# Antibody replacements at the surface of a DjlA-type domain

The starting design was an antibody Fv set against a bacterial co-chaperone DjlA N-terminal domain-containing protein, on a mostly helical surface with an adjoining loop.

Target: MIKNLFKKQKKESQNNKNILIIALLVHAAKIDENYTEIEKDIIKKVIMQLNQINLDESEKLLKLAEKKEEESNQIVEFTREIKKYSMEFRLKIIEIIWKIVYSDDTSDIYESNLIRRICGLLYIPDKYNGIIRTKVKNIEKKI

Starting design: VH: QVQLVQSGAEVRKPGASVKVSCKASGDSFSNYVVSWVRQAPGQGLEWMGSIATMFGTSAYAQKFQGRVTITADESTSTAYMELSSLRSEDTAIYYCARSVLFFNPSSSWGKGTLVTVSS VL: DIQMTQSPSTLSASIGDRVTITCRASEGVSNSLAWYQQKPGKAPKLLIYKASRLASGAPSRFSGSGSGTDFTLTISSLQPDDFATYYCQQFLAFPHTFGGGTKLEIK

Here is the predicted structure of the unmutated complex.
Amino acid sequence: MIKNLFKKQKKESQNNKNILIIALLVHAAKIDENYTEIEKDIIKKVIMQLNQINLDESEKLLKLAEKKEEESNQIVEFTREIKKYSMEFRLKIIEIIWKIVYSDDTSDIYESNLIRRICGLLYIPDKYNGIIRTKVKNIEKKI
Amino acid sequence: QVQLVQSGAEVRKPGASVKVSCKASGDSFSNYVVSWVRQAPGQGLEWMGSIATMFGTSAYAQKFQGRVTITADESTSTAYMELSSLRSEDTAIYYCARSVLFFNPSSSWGKGTLVTVSS
Amino acid sequence: DIQMTQSPSTLSASIGDRVTITCRASEGVSNSLAWYQQKPGKAPKLLIYKASRLASGAPSRFSGSGSGTDFTLTISSLQPDDFATYYCQQFLAFPHTFGGGTKLEIK
Repeated sequence: MIKNLFKKQKKESQNNKNILIIALLVHAAKIDENYTEIEKDIIKKVIMQLNQINLDESEKLLKLAEKKEEESNQIVEFTREIKKYSMEFRLKIIEIIWKIVYSDDTSDIYESNLIRRICGLLYIPDKYNGIIRTKVKNIEKKI
Repeated sequence: QVQLVQSGAEVRKPGASVKVSCKASGDSFSNYVVSWVRQAPGQGLEWMGSIATMFGTSAYAQKFQGRVTITADESTSTAYMELSSLRSEDTAIYYCARSVLFFNPSSSWGKGTLVTVSS
Repeated sequence: DIQMTQSPSTLSASIGDRVTITCRASEGVSNSLAWYQQKPGKAPKLLIYKASRLASGAPSRFSGSGSGTDFTLTISSLQPDDFATYYCQQFLAFPHTFGGGTKLEIK
């Protein structure tokens, strides 16, 4: 009983952290006002890998994150909490966003501008954003 | 290049626990999943579980559920696998392996840690 | 759990031979399949990922094919360094199960 309560408390804290990150990914996918099933599938795969869960549970987390994103008025609601994490963690978030962008084989100006703005809100220098973009682009093309 | 350094060989009695460590070095921008895979003498590879180090979230094979705990300390770049209620059948080489998120291949492997369970 | 069945369990071949090893999944795994090479006393080494992608540092004589449930690893011209045990692994669904292995021996 006490062990299960301890596990539940850890899971709820992890879910809050997950929901904010996933909501940021959903927001990025909606930037061109075209939130597609392809982008949902990419985000579900990210959720599965980050949380070590199978598809059904990832769909549940995506729905929670979509609700959180819809209820939020501004991207700052997500980035305000994320910027409290270490620089290494915040750089990992930017890398994930670039992997999402390059996984649909498109690099448009709206996505680039959004990611640059997210970096600003997370206090990430432009040079690191550029390094990450190039690294992710090369990995996605290393086929 | 990521190198995975595992803790040394262990000898345990039945009923005890063992905790094996796996320290990663390399690219500071890396996100990874650490998997634990064991191999009994003369046998094949058996996936035990994994952890996504970013969130500390773990998955386990049903066979080990309740006996295995996989954790990570991101500040030291070290993952841990603890196996409890040891039996002689748990004698094996225990490997850690790392994969990059989204691509999920185990591209880097530790050299293995021999765990021997005997009376 | 997704069961991974490799065949043959043991294969004898001569240097220069073309070798194929098969792996069958009990459920579709799309292209989420990897192949590993393991030599005695050594850790496994990644050869192929996403069913057909050659891993960095793997020799070009190795190739992978298949999607869904049926997968093949091919060595176009067998070299002395290729005598080892080969494993497939699916990484679509947890647990990320391995095949039983194929031991490739000198004839």

Numbering is sequential along each chain. Antibody residues are marked heavy or light, and all others are the target's.

Heavy M54 and F55 in CDR-H2 covered L50 and F89, while heavy F102 in CDR-H3 lay against V46, I96 and K99. In the target's loop, Q52 hydrogen-bonded to heavy S50, and light F94 in CDR-L3 rested along Q52, I53 and N54. All structures and binding effects here were computed, and only experiments could confirm them.

## Light F94Y

Predicted binding by the light F94Y mutant resembled that of the starting design, which remained the lead. Tyrosine added a hydrogen bond to Q52 and kept the backbone bond to N54. It lay less closely against N54, however, and heavy A59 left Q52, so the changes may have cancelled.

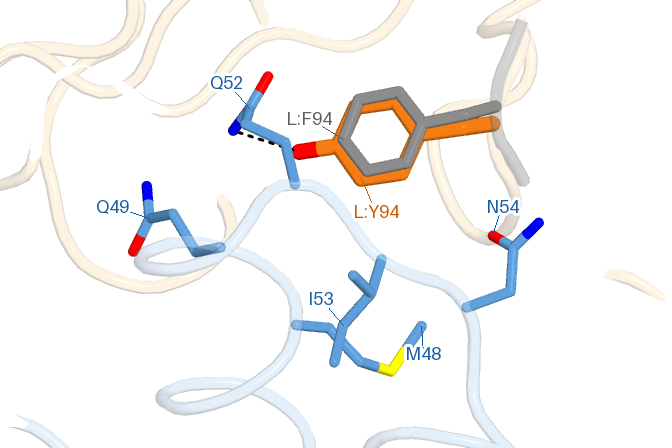
Light F94Y beside Q52, I53 and N54, with the old side chain gray, the new one orange and target residues blue. Each close-up shows one of several predicted models, with close polar atoms joined by dashes; the text goes by what most predictions agree on, which may be fewer bonds.

## Heavy F29I and N31E

Carrying heavy F29I and N31E, the antibody formed a far weaker predicted interaction than the current lead. In CDR-H1, heavy F29 had made no consistent contact and heavy N31 had only grazed E95. The mutant could not be placed reliably, so repulsion from E95 or a disturbed loop is only conjecture.

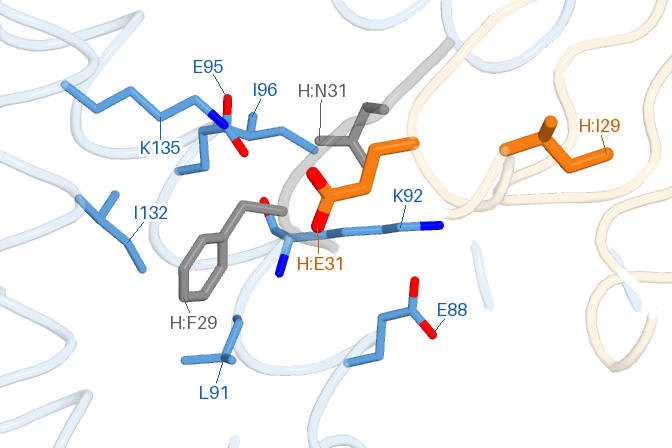
Heavy F29I and N31E laid onto the earlier pose, near K92, E95 and K135.

## Heavy T57S and S58T

With heavy T57S and S58T in place, predicted binding rose, and this mutant became the current lead. Heavy S57 in CDR-H2 gave up threonine's hydrogen bond to the L50 backbone but now touched Q52 as well as N51. Heavy position 58 still only brushed Q52, and the heavy F103 backbone gained a bond to Q49. The loop may have fitted better, though neither replacement was tested alone.

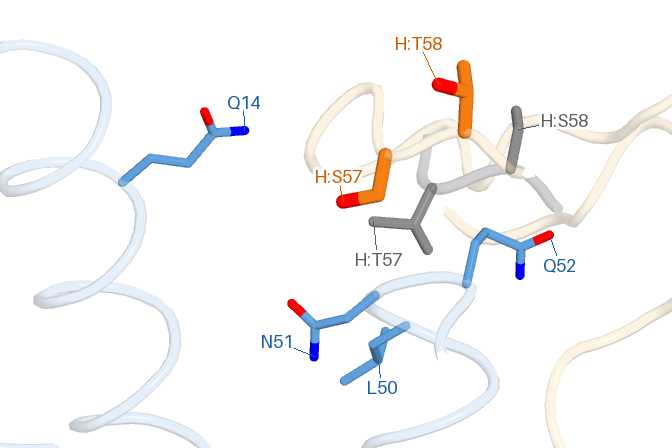
Heavy T57S and S58T beside L50, N51 and Q52.

## Heavy S50T and light F94Y

Modelled binding by the mutant with heavy S50T and light F94Y trailed that of the current lead. Threonine touched Q52 without serine's hydrogen bond, while light Y94 again bonded to Q52. Since tyrosine had been neutral earlier, suspicion fell on threonine's extra methyl group, although the background had changed.

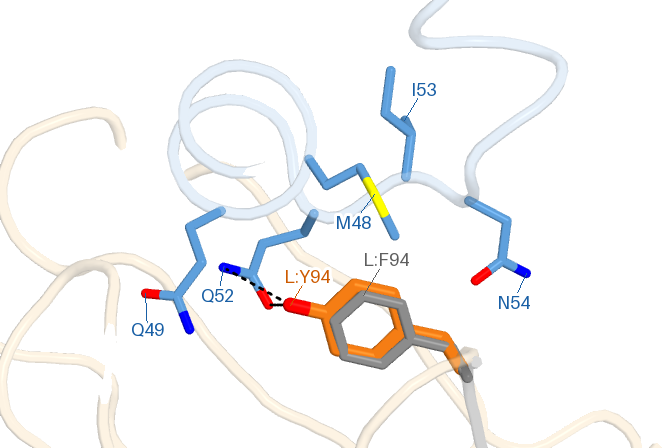
Light F94Y beside Q52, I53 and N54.

## Heavy A59P and light R53Y

Carrying heavy A59P and light R53Y, the antibody was predicted to bind far more weakly than the current lead. Heavy A59 had touched Q52, and light R53 in CDR-L2 had touched I143. No dependable pose emerged. Proline may have distorted CDR-H2, but either replacement could have been responsible.

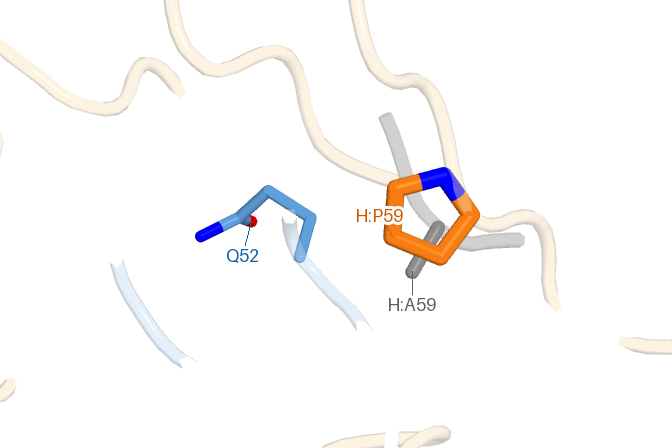
Heavy A59P beside Q52.

## Light R53S

With light R53S in place, predicted binding stayed about level, and the lead was unchanged. The short serine lost arginine's contact with I143. As the pose shifted, heavy S30 bonded to K135 and heavy N31 to the K92 backbone, perhaps compensating.

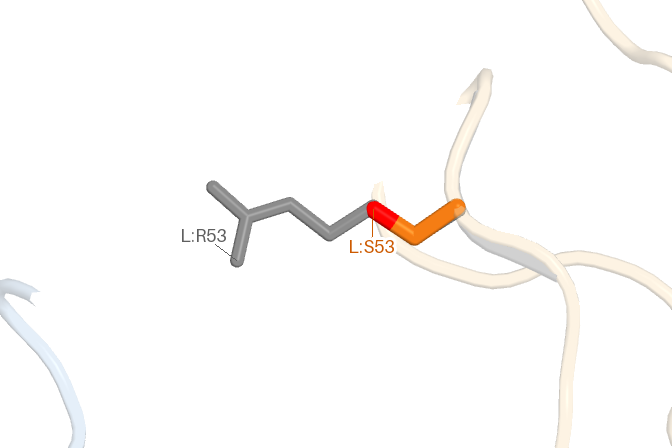
Light R53S, with the old binder laid onto the new pose and no target residue near enough to draw.

## Heavy V100H

Computed binding by the heavy V100H mutant resembled that of the current lead, and it was not kept. Histidine found no stable partner, and heavy positions 100, 102 and 103 lost their backbone bonds to Q49. The contacts did not explain why this cost so little.

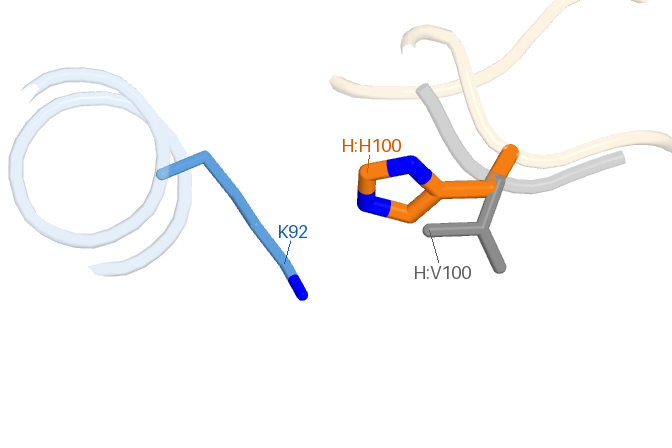
Heavy V100H near K92.

## Heavy N31D and light F94L

Carrying heavy N31D and light F94L, the antibody formed a stronger predicted interaction and became the current lead. In a shifted pose, heavy position 31 exchanged its F89 contact for a backbone bond to K99, despite bringing a negative charge near E95. The smaller light L94 retained Q52, I53 and the backbone bond to N54. Heavy M54 reached I96, and heavy F55 reached K17 and F89. This reseating may have helped, but neither replacement could be credited separately.

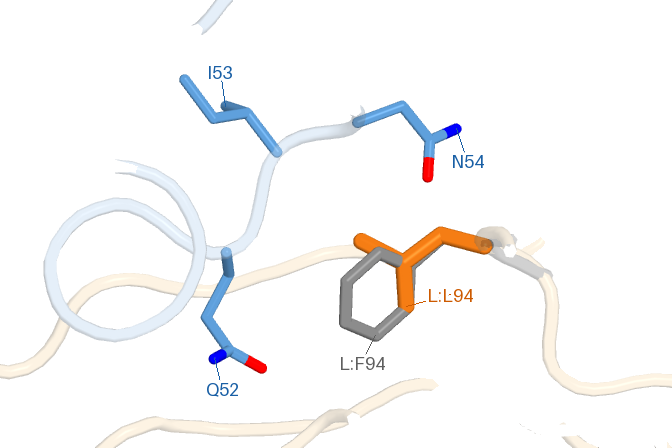
Light F94L beside Q52, I53 and N54, with the old binder laid onto the new pose.

## Heavy S50T and L101A

With heavy S50T and L101A in place, predicted binding fell far below that of the current lead. The antibody sat differently, without the bond from heavy position 50 to Q52. Heavy L101 had rested against K99 and I100, whereas the small alanine met M48. Either loss could have mattered.

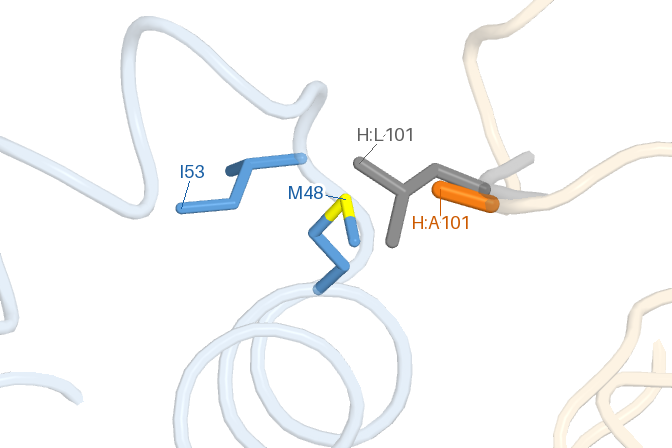
Heavy L101A near M48 and I53, with the old binder laid onto the new pose.

## Heavy L101T

Predicted binding by the heavy L101T mutant trailed the current lead's by a wide margin. Again the pose changed, and the side chain left K99 and I100 for M48. This time one replacement sufficed, suggesting that leucine's length and nonpolar surface helped to seat CDR-H3.

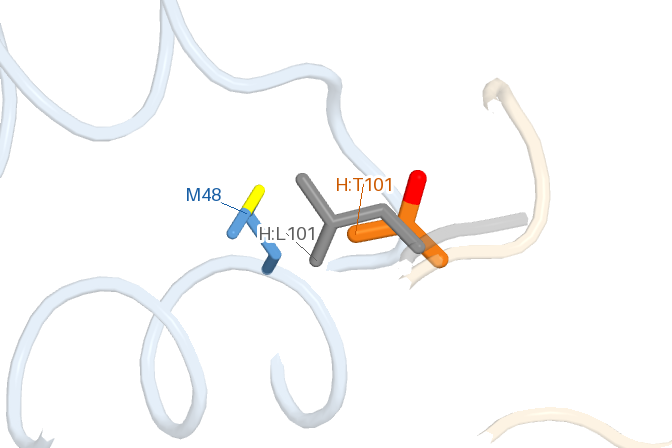
Heavy L101T near M48, with the old binder laid onto the new pose.

## Heavy S28T

Carrying heavy S28T, the antibody formed a stronger modelled interaction and became the current lead. Serine had lacked a regular partner, but threonine hydrogen-bonded to K135. Heavy S30 also gained a bond to E95, although heavy F55 left L50 and F89. Both side chains carry a hydroxyl, so threonine's branching may have helped by orienting that group or steadying CDR-H1.

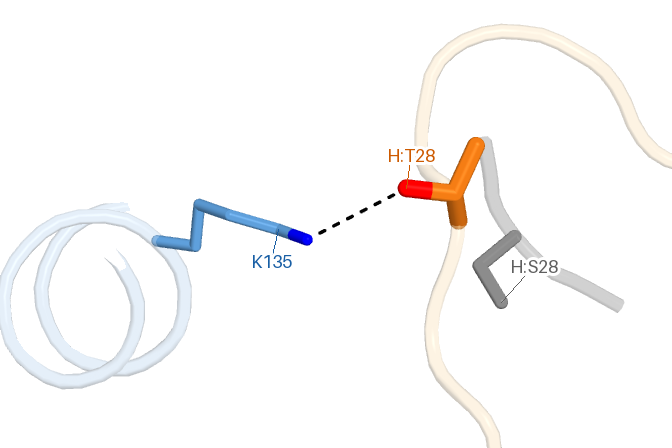
Heavy S28T beside K135.

## Light L92F and A93N

With light L92F and A93N in place, computed binding fell steeply from the current lead's. Light F92, like the leucine before it, only skimmed M48, while light N93 bonded to the L55 backbone. The backbone bond from light L94 to N54 disappeared, as did the bond from heavy S30 to E95. The bulkier pair may have disturbed the seating of CDR-L3.

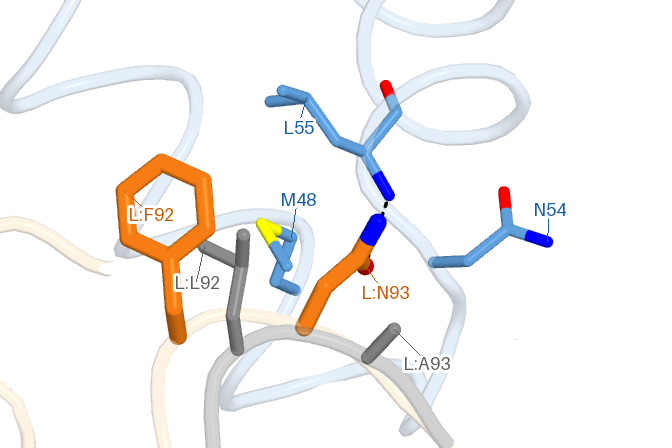
Light L92F and A93N near M48, N54 and L55.

## Heavy V100E and light S32D

Predicted binding by the mutant with heavy V100E and light S32D lagged behind the current lead's. The pose shifted, and light position 32, previously unengaged, formed a salt bridge with K45. Heavy E100 replaced valine's glancing contacts with a like charge near E95, and heavy S30 lost its bond there. Repulsion may have outweighed the new bridge.

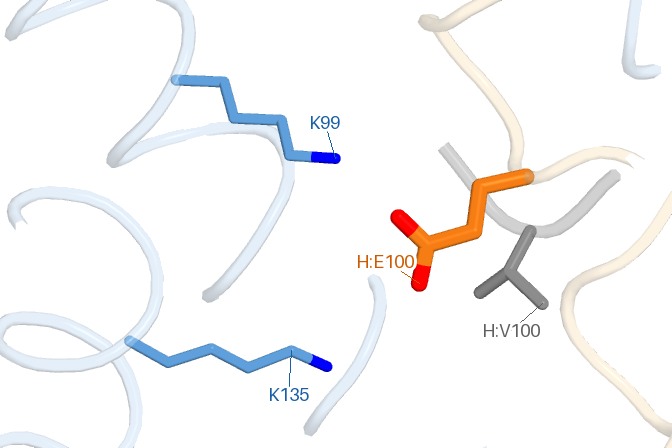
Heavy V100E near K99 and K135, with the old binder laid onto the new pose.

## Light A93N

Carrying light A93N alone, the antibody formed a weaker predicted interaction than the current lead. Asparagine, like alanine, hardly reached N54, so local contacts offered no explanation, though heavy S30 again lost its bond to E95. The steeper fall of the earlier pair suggested that light L92F had added to the cost.

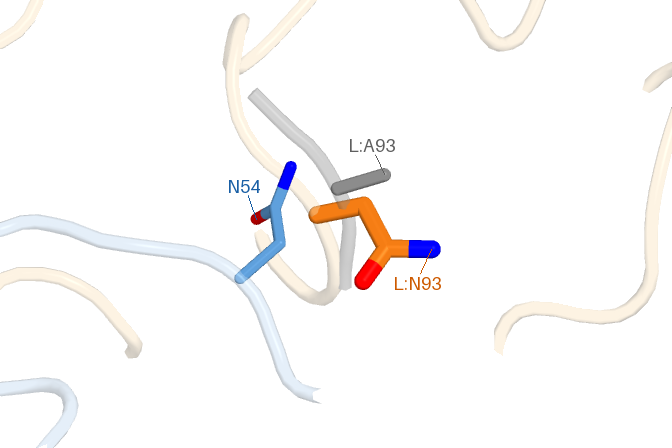
Light A93N beside N54.

## The resulting design

The best design combined heavy S28T, N31D, T57S and S58T with light F94L. Its predicted binding was far better than the start's, and its interface was modelled with confidence.

Final design: VH: QVQLVQSGAEVRKPGASVKVSCKASGDTFSDYVVSWVRQAPGQGLEWMGSIATMFGSTAYAQKFQGRVTITADESTSTAYMELSSLRSEDTAIYYCARSVLFFNPSSSWGKGTLVTVSS VL: DIQMTQSPSTLSASIGDRVTITCRASEGVSNSLAWYQQKPGKAPKLLIYKASRLASGAPSRFSGSGSGTDFTLTISSLQPDDFATYYCQQFLALPHTFGGGTKLEIK

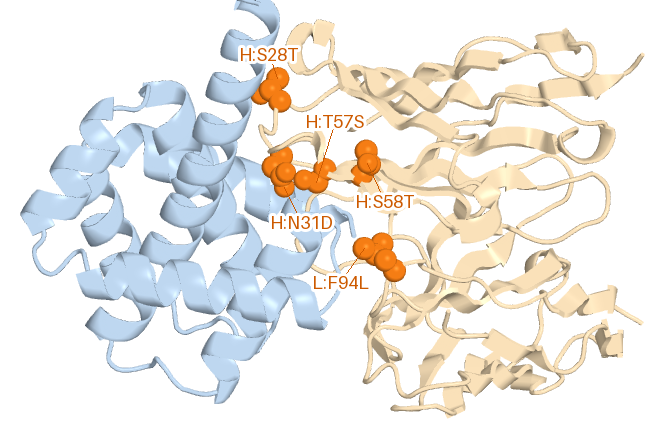
The final complex, with the target pale blue, the binder pale orange and side chains that differ from the start as orange spheres.

## What this target wants from a binder

The predictions favored a nonpolar center, with heavy M54 against L50, F89 and I96, and heavy F102 against V46, L50, I96 and I100, though neither was varied. Heavy position 101 did best with leucine.

Around the Q52 loop, they favored small hydroxyl side chains at heavy 50 and 57, the latter paired with heavy T58. Light position 94 accepted aromatic residues or leucine, each able to keep the backbone bond to N54. Along CDR-H1, the favored arrangement was polar, with heavy T28 bonded to K135, heavy S30 to E95 and the heavy D31 backbone to K99.

The predictions argued against shortening heavy L101 or putting asparagine at light 93, especially alongside light F92. Heavy S50T, heavy A59P and glutamate at heavy 31 or 100 also deserve caution, although each was tested only in a pair. A new hydrogen bond or salt bridge did not by itself ensure better predicted binding, so each is best judged by what the rest of the interface gains and loses.